The target is an alanine acetyltransferase from Pseudacidovorax, possibly a single domain of it, and the binder is a 94-residue miniprotein.

Target sequence: MHLEGSCHCGRVRFSVESTEPVPFMRCYCSICRKTAGTGGYAINLGADKRTFTLHSGQDDLRVYRAMLDGKESSGQRHFCGHCGTALWLYDDSWPELIHPHAGAIDTPLPVPPDHVHMMLDSKAPWVQVEGQPDDARFEHYPQESLAQWHRRHGL

Starting binder: QNLLFEMLQEVAEEHPEEKHSLIMGYMYGPIDPEEIFERRGLEFAREYFEGRADDPDVRALLESLSPESAERFRRRSRLYFEVYRRVSERRRRQ

Here is the predicted structure of the unmutated complex.
Amino acid sequence: MHLEGSCHCGRVRFSVESTEPVPFMRCYCSICRKTAGTGGYAINLGADKRTFTLHSGQDDLRVYRAMLDGKESSGQRHFCGHCGTALWLYDDSWPELIHPHAGAIDTPLPVPPDHVHMMLDSKAPWVQVEGQPDDARFEHYPQESLAQWHRRHGL
Amino acid sequence: QNLLFEMLQEVAEEHPEEKHSLIMGYMYGPIDPEEIFERRGLEFAREYFEGRADDPDVRALLESLSPESAERFRRRSRLYFEVYRRVSERRRRQ
Repeated sequence: MHLEGSCHCGRVRFSVESTEPVPFMRCYCSICRKTAGTGGYAINLGADKRTFTLHSGQDDLRVYRAMLDGKESSGQRHFCGHCGTALWLYDDSWPELIHPHAGAIDTPLPVPPDHVHMMLDSKAPWVQVEGQPDDARFEHYPQESLAQWHRRHGL
Repeated sequence: QNLLFEMLQEVAEEHPEEKHSLIMGYMYGPIDPEEIFERRGLEFAREYFEGRADDPDVRALLESLSPESAERFRRRSRLYFEVYRRVSERRRRQ
């Protein structure tokens, strides 16, 4: 599926292919909660870095790398330096993968039949986990990969 | 239980700076990580993860990276294969 995304000010524009931009992996960890500017979680999509195209805004991009246990993490969180929009997560340890934020995607995303909620042990206390009873919920990282979720749903 | 995921967590806790990248590969990788090992075996998993730097498409991406970033990719690949090696060992020992 072809995805097009942008920041709110429009300076940064990009496109990328995602085989299946579902499920929505709602991450409640403190990094995602604080950097994505949402109501307590972020949705990081899976996409193919080899198809990623930056159409504009190279000079406006900024990168944040979280410190974990006193060491700089490999995750590169890209955002617009002008408007602050969180755009994508990239880790050069997996140079073939890229993770656009669902909130930055302008292409209509399909609505998955259920959601995945992860890192619930890091959820802010005021955030309520909303969803259906059969949504998958994990205190830490999910034990089910996107590929396994797709297979289970006939995708 | 999911032994592959247990060994992934074990390796990730031993290498906190690589933890996120190891988990992201498990979650978002294009091939089901359990299918890599369960259906194809340990030798295929070695070739897949340790040989990925020799893939022409991955090589082109890596050649645009700093030496530090390329080393991080290689370290992560070795650690990810270590996960499969531990699964293999645990299954032999029962």

The site includes two target loops, Asp92 to Glu96 and Tyr141 to Ser145, with Arg50 and Arg151 on nearby helices. None of these binders has been made or assayed, so every structure and outcome is a computed prediction.

Each trial modifies the incumbent, the best design so far. Replacements and numbered positions belong to the binder, while three-letter residue names belong to the target unless stated otherwise.

## Trial 1: Y26K and L62M

The binder's Tyr26 lies against Gln143 and hydrogen-bonds to its backbone, while its Leu62 touches Pro95. Do Y26K and L62M do anything to binding at all?

Yes, they are predicted to weaken it, and the starting design remains the incumbent. The variant has no reliable pose, so contacts cannot explain the loss.

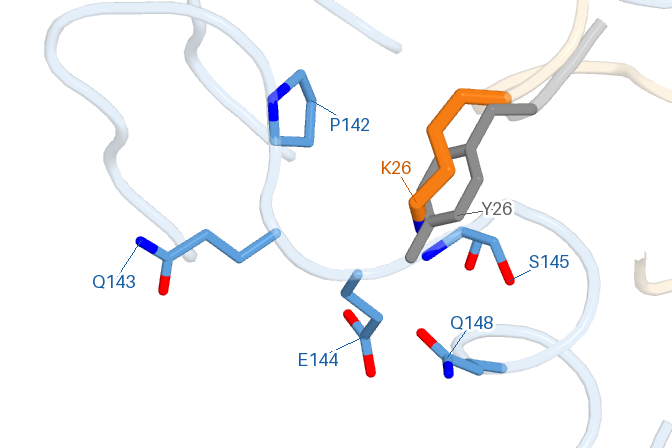
Y26K near the target's Gln143, Ser145 and Gln148, with the old side chain gray, the new one orange and target residues blue. Each close-up shows one of several predicted models, with close polar atoms joined by dashes; a bond that most other predictions lack is treated as absent in the text.

## Trial 2: G25W and V58I

The glycine at 25 grazes Trp94, and the valine at 58 has no lasting contact. Is complex formation favored or disfavored by G25W and V58I?

Neither, in the prediction, and the incumbent stays. The tryptophan meets Trp94 and the isoleucine reaches Glu96, but extra contact evidently need not bring a gain.

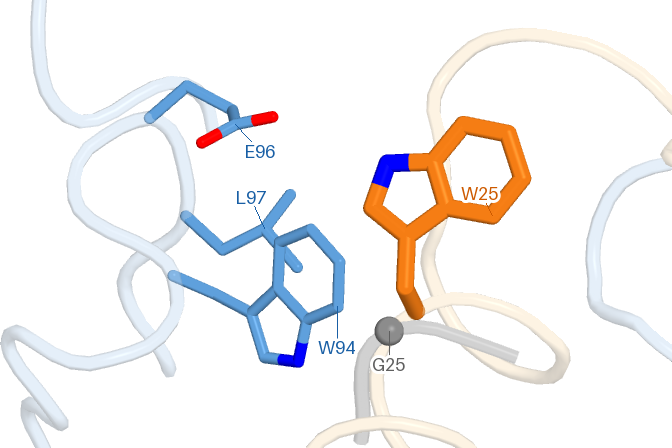
G25W beside the target's Trp94, Glu96 and Leu97.

## Trial 3: R52Y, V58I and S88Y

The arginine at 52 forms a salt bridge with Glu96, while positions 58 and 88 make no steady contact. Are R52Y, V58I and S88Y likely to make the binder stickier?

No, predicted binding is about unchanged, and none is kept. Tyrosine 52 hydrogen-bonds to Glu96, perhaps standing in for the bridge. Isoleucine 58 also touches Glu96, and tyrosine 88 finds no partner.

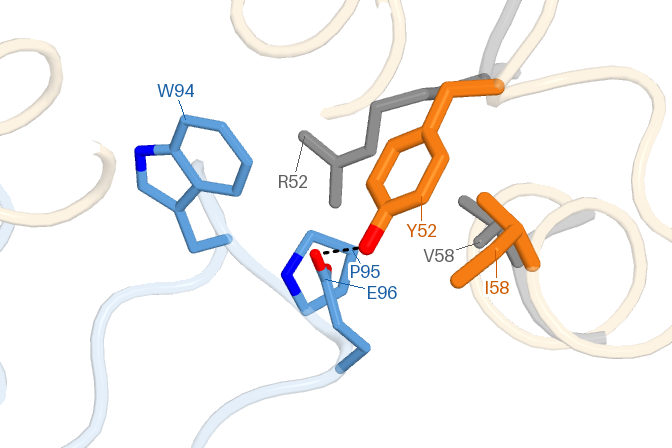
R52Y and V58I near the target's Trp94, Pro95 and Glu96.

## Trial 4: M27V and F81W

The methionine at 27 rests against Met118, Tyr141 and Pro142, and its backbone hydrogen-bonds to that of Leu146. Position 81 is off the interface. Do M27V and F81W affect binding?

Yes, they strengthen it in the model, and both enter the incumbent. Valine keeps only Pro142 and the backbone bond, while the binder's Glu34 gains a salt bridge to Arg151. The smaller side chain may let the binder settle better, although tryptophan 81 could help indirectly.

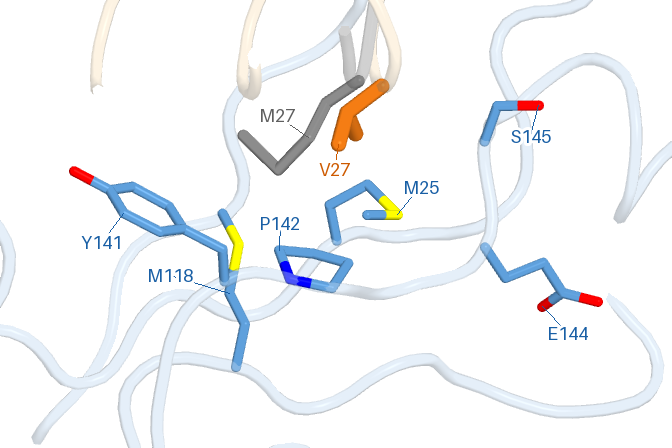
M27V among the target's Met118, Tyr141 and Pro142.

## Trial 5: S21A, G25A and Y26F

The serine at 21 hydrogen-bonds to Trp94, which position 25 brushes. The tyrosine at 26 now touches Ser145 and bonds to Gln148. Do S21A, G25A and Y26F favor or disfavor the complex?

Neither; computed binding holds level, and the incumbent stands. Alanine 21 contacts Trp94, alanine 25 has no steady partner, and phenylalanine lies against Glu144 and Ser145. Both hydroxyls appear dispensable.

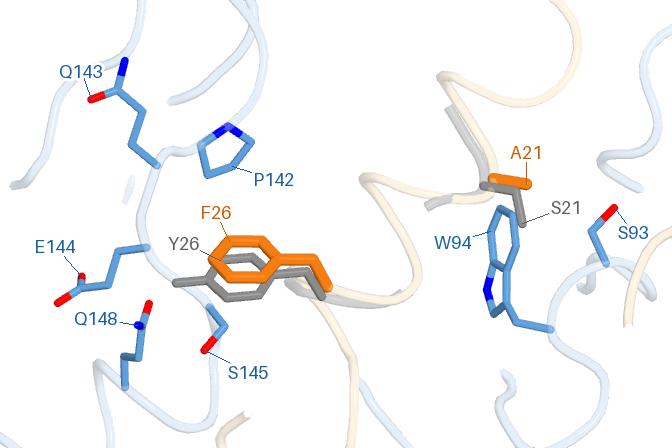
Y26F and S21A with the target's Trp94, Glu144, Ser145 and Gln148.

## Trial 6: F5E and S21T

The phenylalanine at 5 leans on Gln143, and the serine at 21 bonds to Trp94. Are F5E and S21T likely to make the binder stickier?

No, it is predicted to be less sticky, so both are dropped. Threonine retains a backbone bond to Trp94, but glutamate loses hold of the target. The missing ring is a plausible cause, though it is not tested alone.

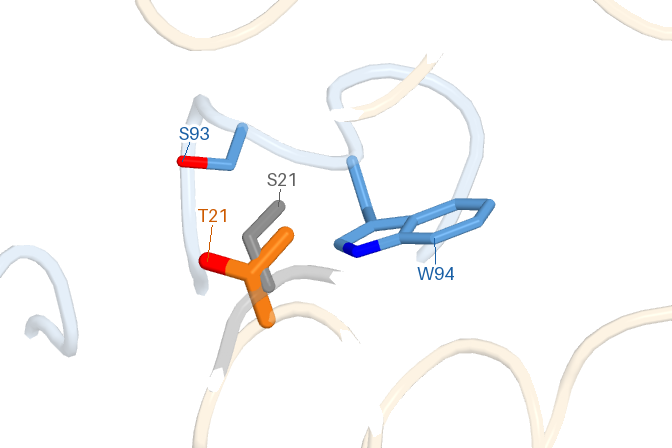
S21T beside the target's Ser93 and Trp94.

## Trial 7: R52V, D57T and F73L

The arginine at 52 pairs with Glu96, the aspartate at 57 skims Arg50, and the phenylalanine at 73 covers Pro95. Do R52V, D57T and F73L change binding at all?

Not really; the prediction is neutral, and the incumbent remains. Valine gives up Glu96, threonine meets Arg50, and leucine still covers Pro95. This suggests that the bridge is optional and that Pro95 accepts another sizable nonpolar partner.

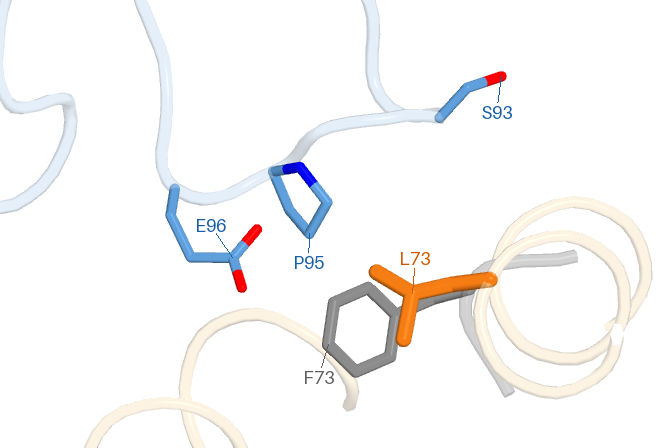
F73L near the target's Ser93, Pro95 and Glu96.

## Trial 8: Y26H and L62R

The tyrosine at 26 contacts Ser145 and Gln148, while the leucine at 62 only grazes Pro95. Is complex formation favored or disfavored by Y26H and L62R?

Neither, by the prediction, so neither is retained. Histidine bonds to the Gln143 backbone, and arginine just reaches Glu96. Position 26 seems to tolerate different rings.

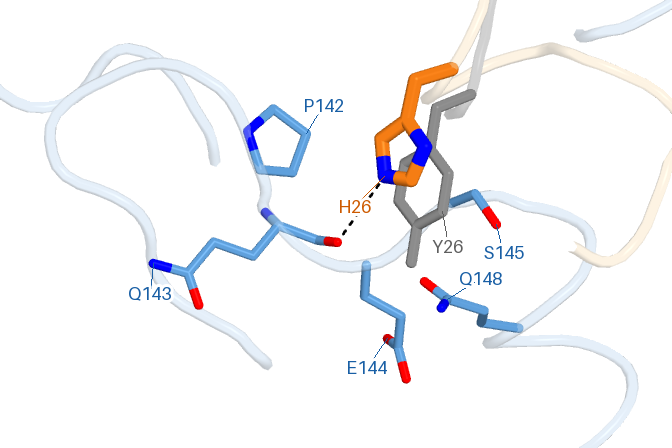
Y26H near the target's Gln143, Ser145 and Gln148.

## Trial 9: H20M and I23Y

Positions 20 and 23 both lie against Tyr141, the histidine at 20 adding a hydrogen bond. Are H20M and I23Y likely to make the binder stickier?

Yes, it is predicted to be stickier, and both join the incumbent. Methionine keeps only slight contact with Tyr141, while the new tyrosine sits against it. Ring-to-ring packing may suit this spot, but the two effects cannot be separated.

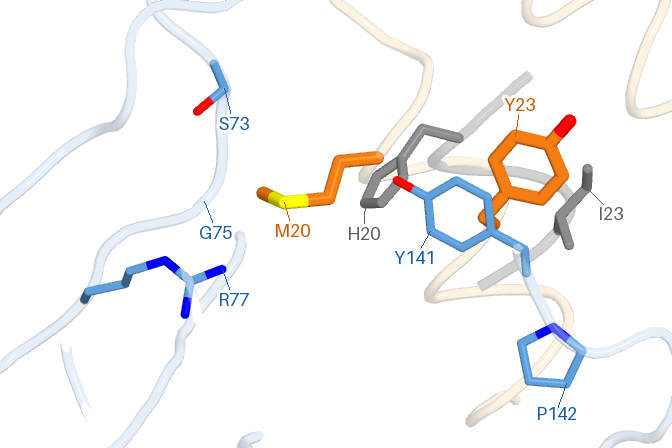
H20M and I23Y around the target's Tyr141 and Pro142.

## Trial 10: V27M and S69D

The valine at 27 touches Pro142, and the serine at 69 hydrogen-bonds to Asp92. Do V27M and S69D do anything to binding?

Yes, modelled binding weakens, and the incumbent is unchanged. Methionine regains Met118 and Tyr141, but aspartate puts a negative charge beside Asp92, which loses its salt bridge to the binder's Arg72. Repulsion is a likely cost, and undoing the earlier M27V may be another.

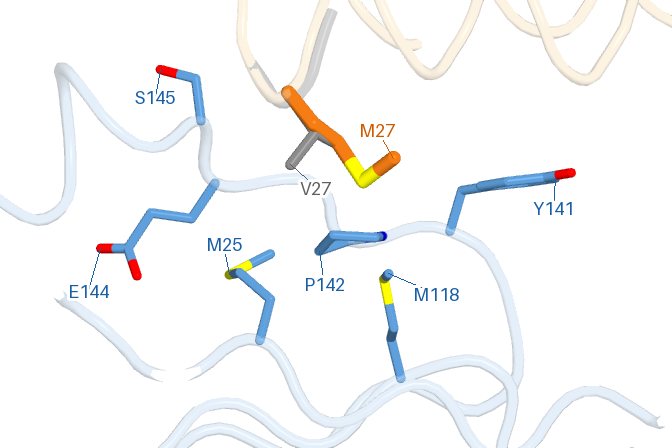
V27M among the target's Met118, Tyr141 and Pro142.

## Trial 11: F5Q and I31P

The phenylalanine at 5 spans Pro142 and Gln143, and the loop isoleucine at 31 brushes Ala147. Do F5Q and I31P favor or disfavor the complex?

They disfavor it in the prediction and are discarded. Glutamine bonds to the Gln143 backbone but leaves Pro142, and proline has no lasting contact. Both polar replacements at 5 accompany losses, hinting that the ring matters, though proline could also strain the loop.

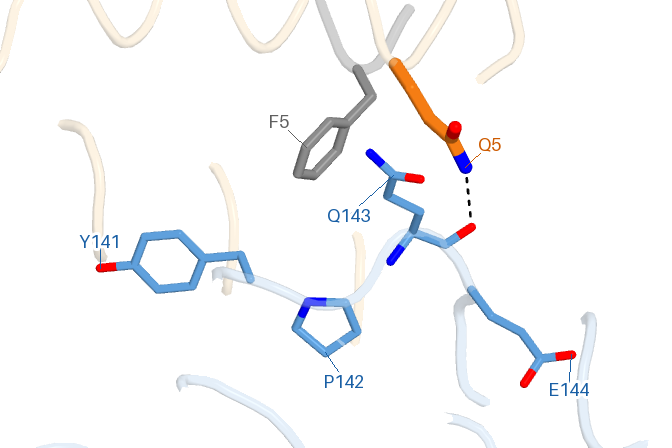
F5Q beside the target's Pro142, Gln143 and Glu144.

## Trial 12: Y28V, D32N and E34A

The tyrosine at 28 nestles among Met25, Gly46, His99 and Leu146 and bonds to the Asn44 backbone. The acids at 32 and 34 both pair with Arg151. Are Y28V, D32N and E34A likely to make the binder stickier?

No, it is predicted to be far less sticky, and the incumbent stays. Valine touches Leu97, His99 and Leu146 but misses Met25, Gly46 and Asn44, and both salt bridges vanish. An underfilled pocket and lost charge pairing probably combine.

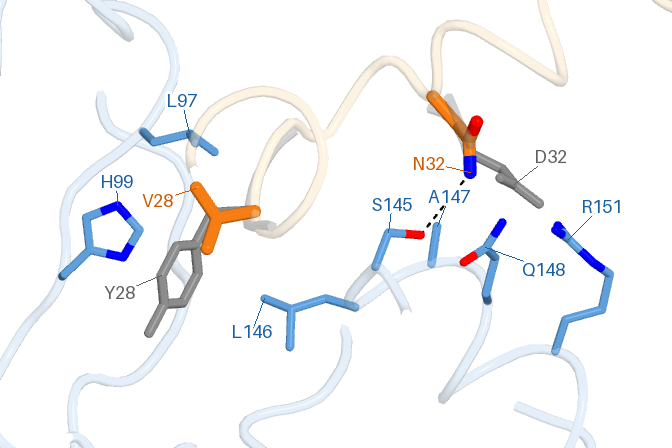
Y28V and D32N with the target's Leu97, His99, Leu146 and Arg151.

## Trial 13: Y23H, P33L and F73T

The tyrosine at 23 rests on Tyr141, the proline at 33 on Ser145, and the phenylalanine at 73 on Ser93 and Pro95. Do Y23H, P33L and F73T affect binding?

Yes, they weaken it greatly in the prediction, and all are rejected. No dependable pose emerges. Disturbing three packing points at once may be too much, but no single culprit can be named.

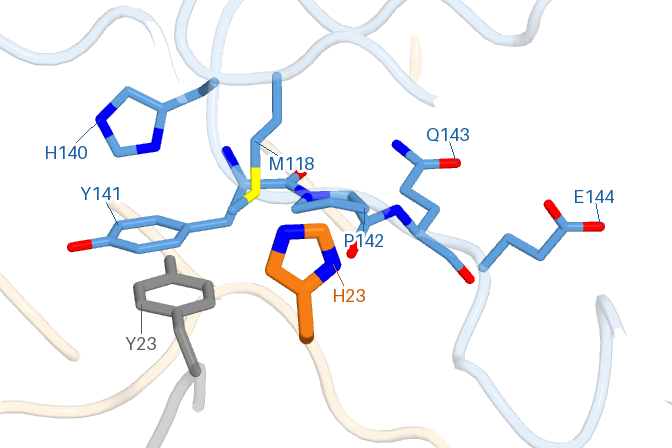
Y23H near the target's Tyr141 and Pro142, with the variant laid onto the earlier design's pose.

## Trial 14: Y26M and V58I

The tyrosine at 26 now lies against Gln143 and bonds to its backbone, while the valine at 58 touches Glu96. Is complex formation favored or disfavored by Y26M and V58I?

It is predicted to be favored, and both pass into the incumbent. Methionine merely grazes Ser145, and isoleucine stays on Glu96. The binder's Asn2 gains bonds to Gln143 and Gln148, and its Phe5 reaches Glu144, so removing the ring may make room for the binder's N-terminal end. V58I appeared only in neutral trials before, but could contribute here.

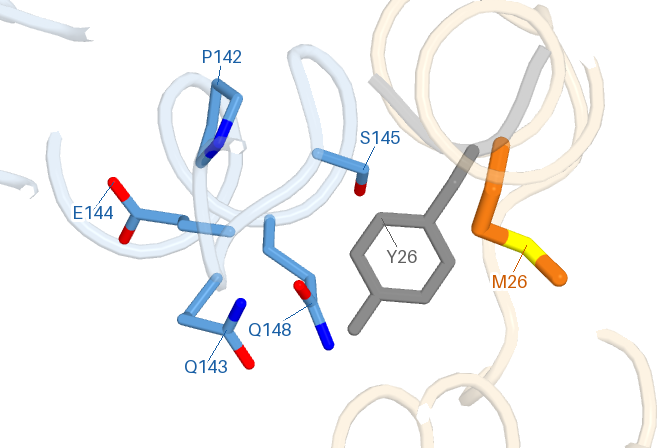
Y26M near the target's Gln143, Glu144, Ser145 and Gln148.

## Trial 15: D32N and E34Q

The aspartate at 32 touches Ala147 and pairs with Arg151, which the glutamate at 34 also contacts. Are D32N and E34Q likely to make the binder stickier?

No, predicted binding falls, and the acids stay. Neither amide holds a steady contact. Since the shapes hardly change, negative charge is probably what Arg151 needs.

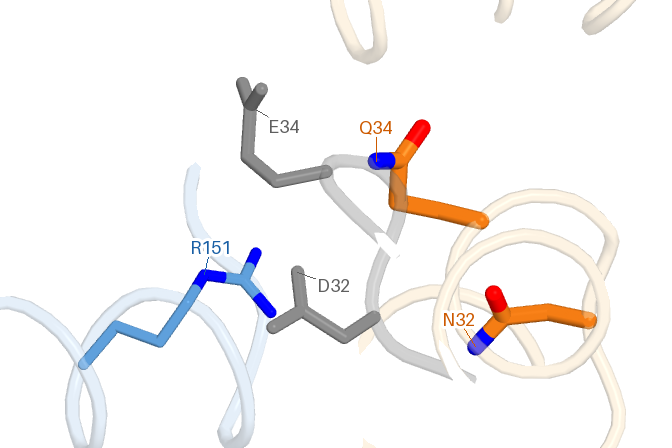
D32N and E34Q near the target's Arg151, with the old binder laid onto the new pose.

## Trial 16: I31A, D57G and S69Y

The isoleucine at 31 skims Ala147, the aspartate at 57 pairs with Arg50, and the serine at 69 bonds to Asp92. Do I31A, D57G and S69Y change binding at all?

Yes, they strengthen it in the model, and all three enter the incumbent. Alanine still skims Ala147, and glycine surrenders the Arg50 bridge to the binder's Asp55. Tyrosine lies across Asp92 and Ser93, plausibly helping by covering that loop without adding charge, though its share is unknown.

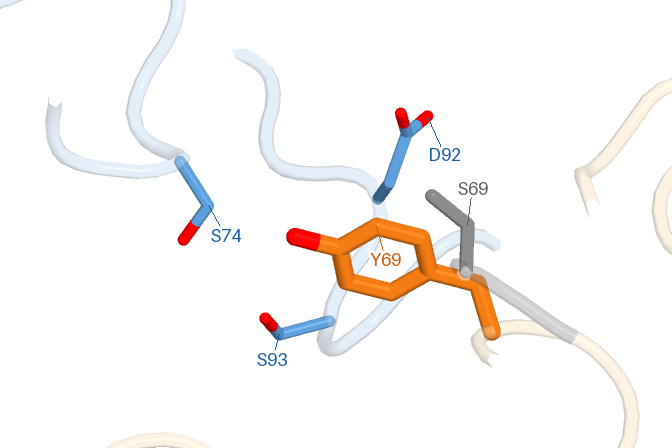
S69Y beside the target's Ser74, Asp92 and Ser93.

## Trial 17: S21K, L62M and R72N

The serine at 21 sits against Ser93 and Trp94. The leucine at 62 grazes Pro95, and the arginine at 72 grazes Ser93. Do S21K, L62M and R72N favor or disfavor the complex?

They strongly disfavor it in the prediction, and the incumbent holds. Lysine keeps both neighbors and adds a backbone bond, while positions 62 and 72 lose their faint contacts. These changes hardly explain so large a loss. Position 21 may prefer small residues, but L62M also features in the loss in trial 1.

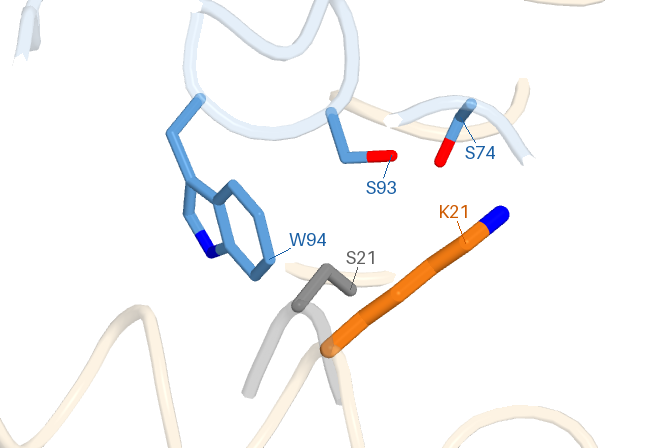
S21K beside the target's Ser74, Ser93 and Trp94.

## What the predictions favor

The best design comes from trial 16 and carries H20M, I23Y, Y26M, M27V, I31A, D57G, V58I, S69Y and F81W. It has a confidently modelled interface and is predicted to bind far better than the start.

Final binder: QNLLFEMLQEVAEEHPEEKMSLYMGMVYGPADPEEIFERRGLEFAREYFEGRADDPGIRALLESLSPEYAERFRRRSRLYWEVYRRVSERRRRQ

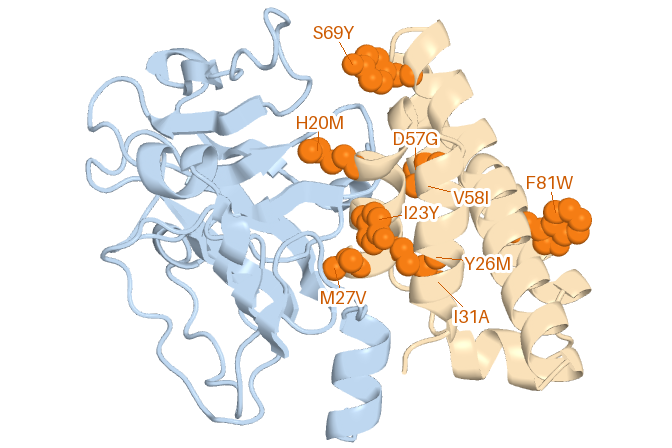
The whole final complex, with the target pale blue, the binder pale orange and side chains that differ from the start as orange spheres.

The predictions favor rings at binder positions 5 and 23, against the Tyr141 loop, and a tyrosine at 28 reaching Met25, His99 and Leu146. They pair these with a compact valine at 27 and a flexible methionine at 26. Along the Asp92 loop, they favor a small residue at 21, tyrosine at 69 and a sizable nonpolar side chain at 73 over Pro95. Acids at 32 and 34 suit Arg151, and one at 55 meets Arg50.

They argue against polar replacements at 5, shrinking 28, neutralizing the acids facing Arg151, an acid beside Asp92, and possibly methionine at 62. Because every trial combines replacements, each of these preferences remains an inference.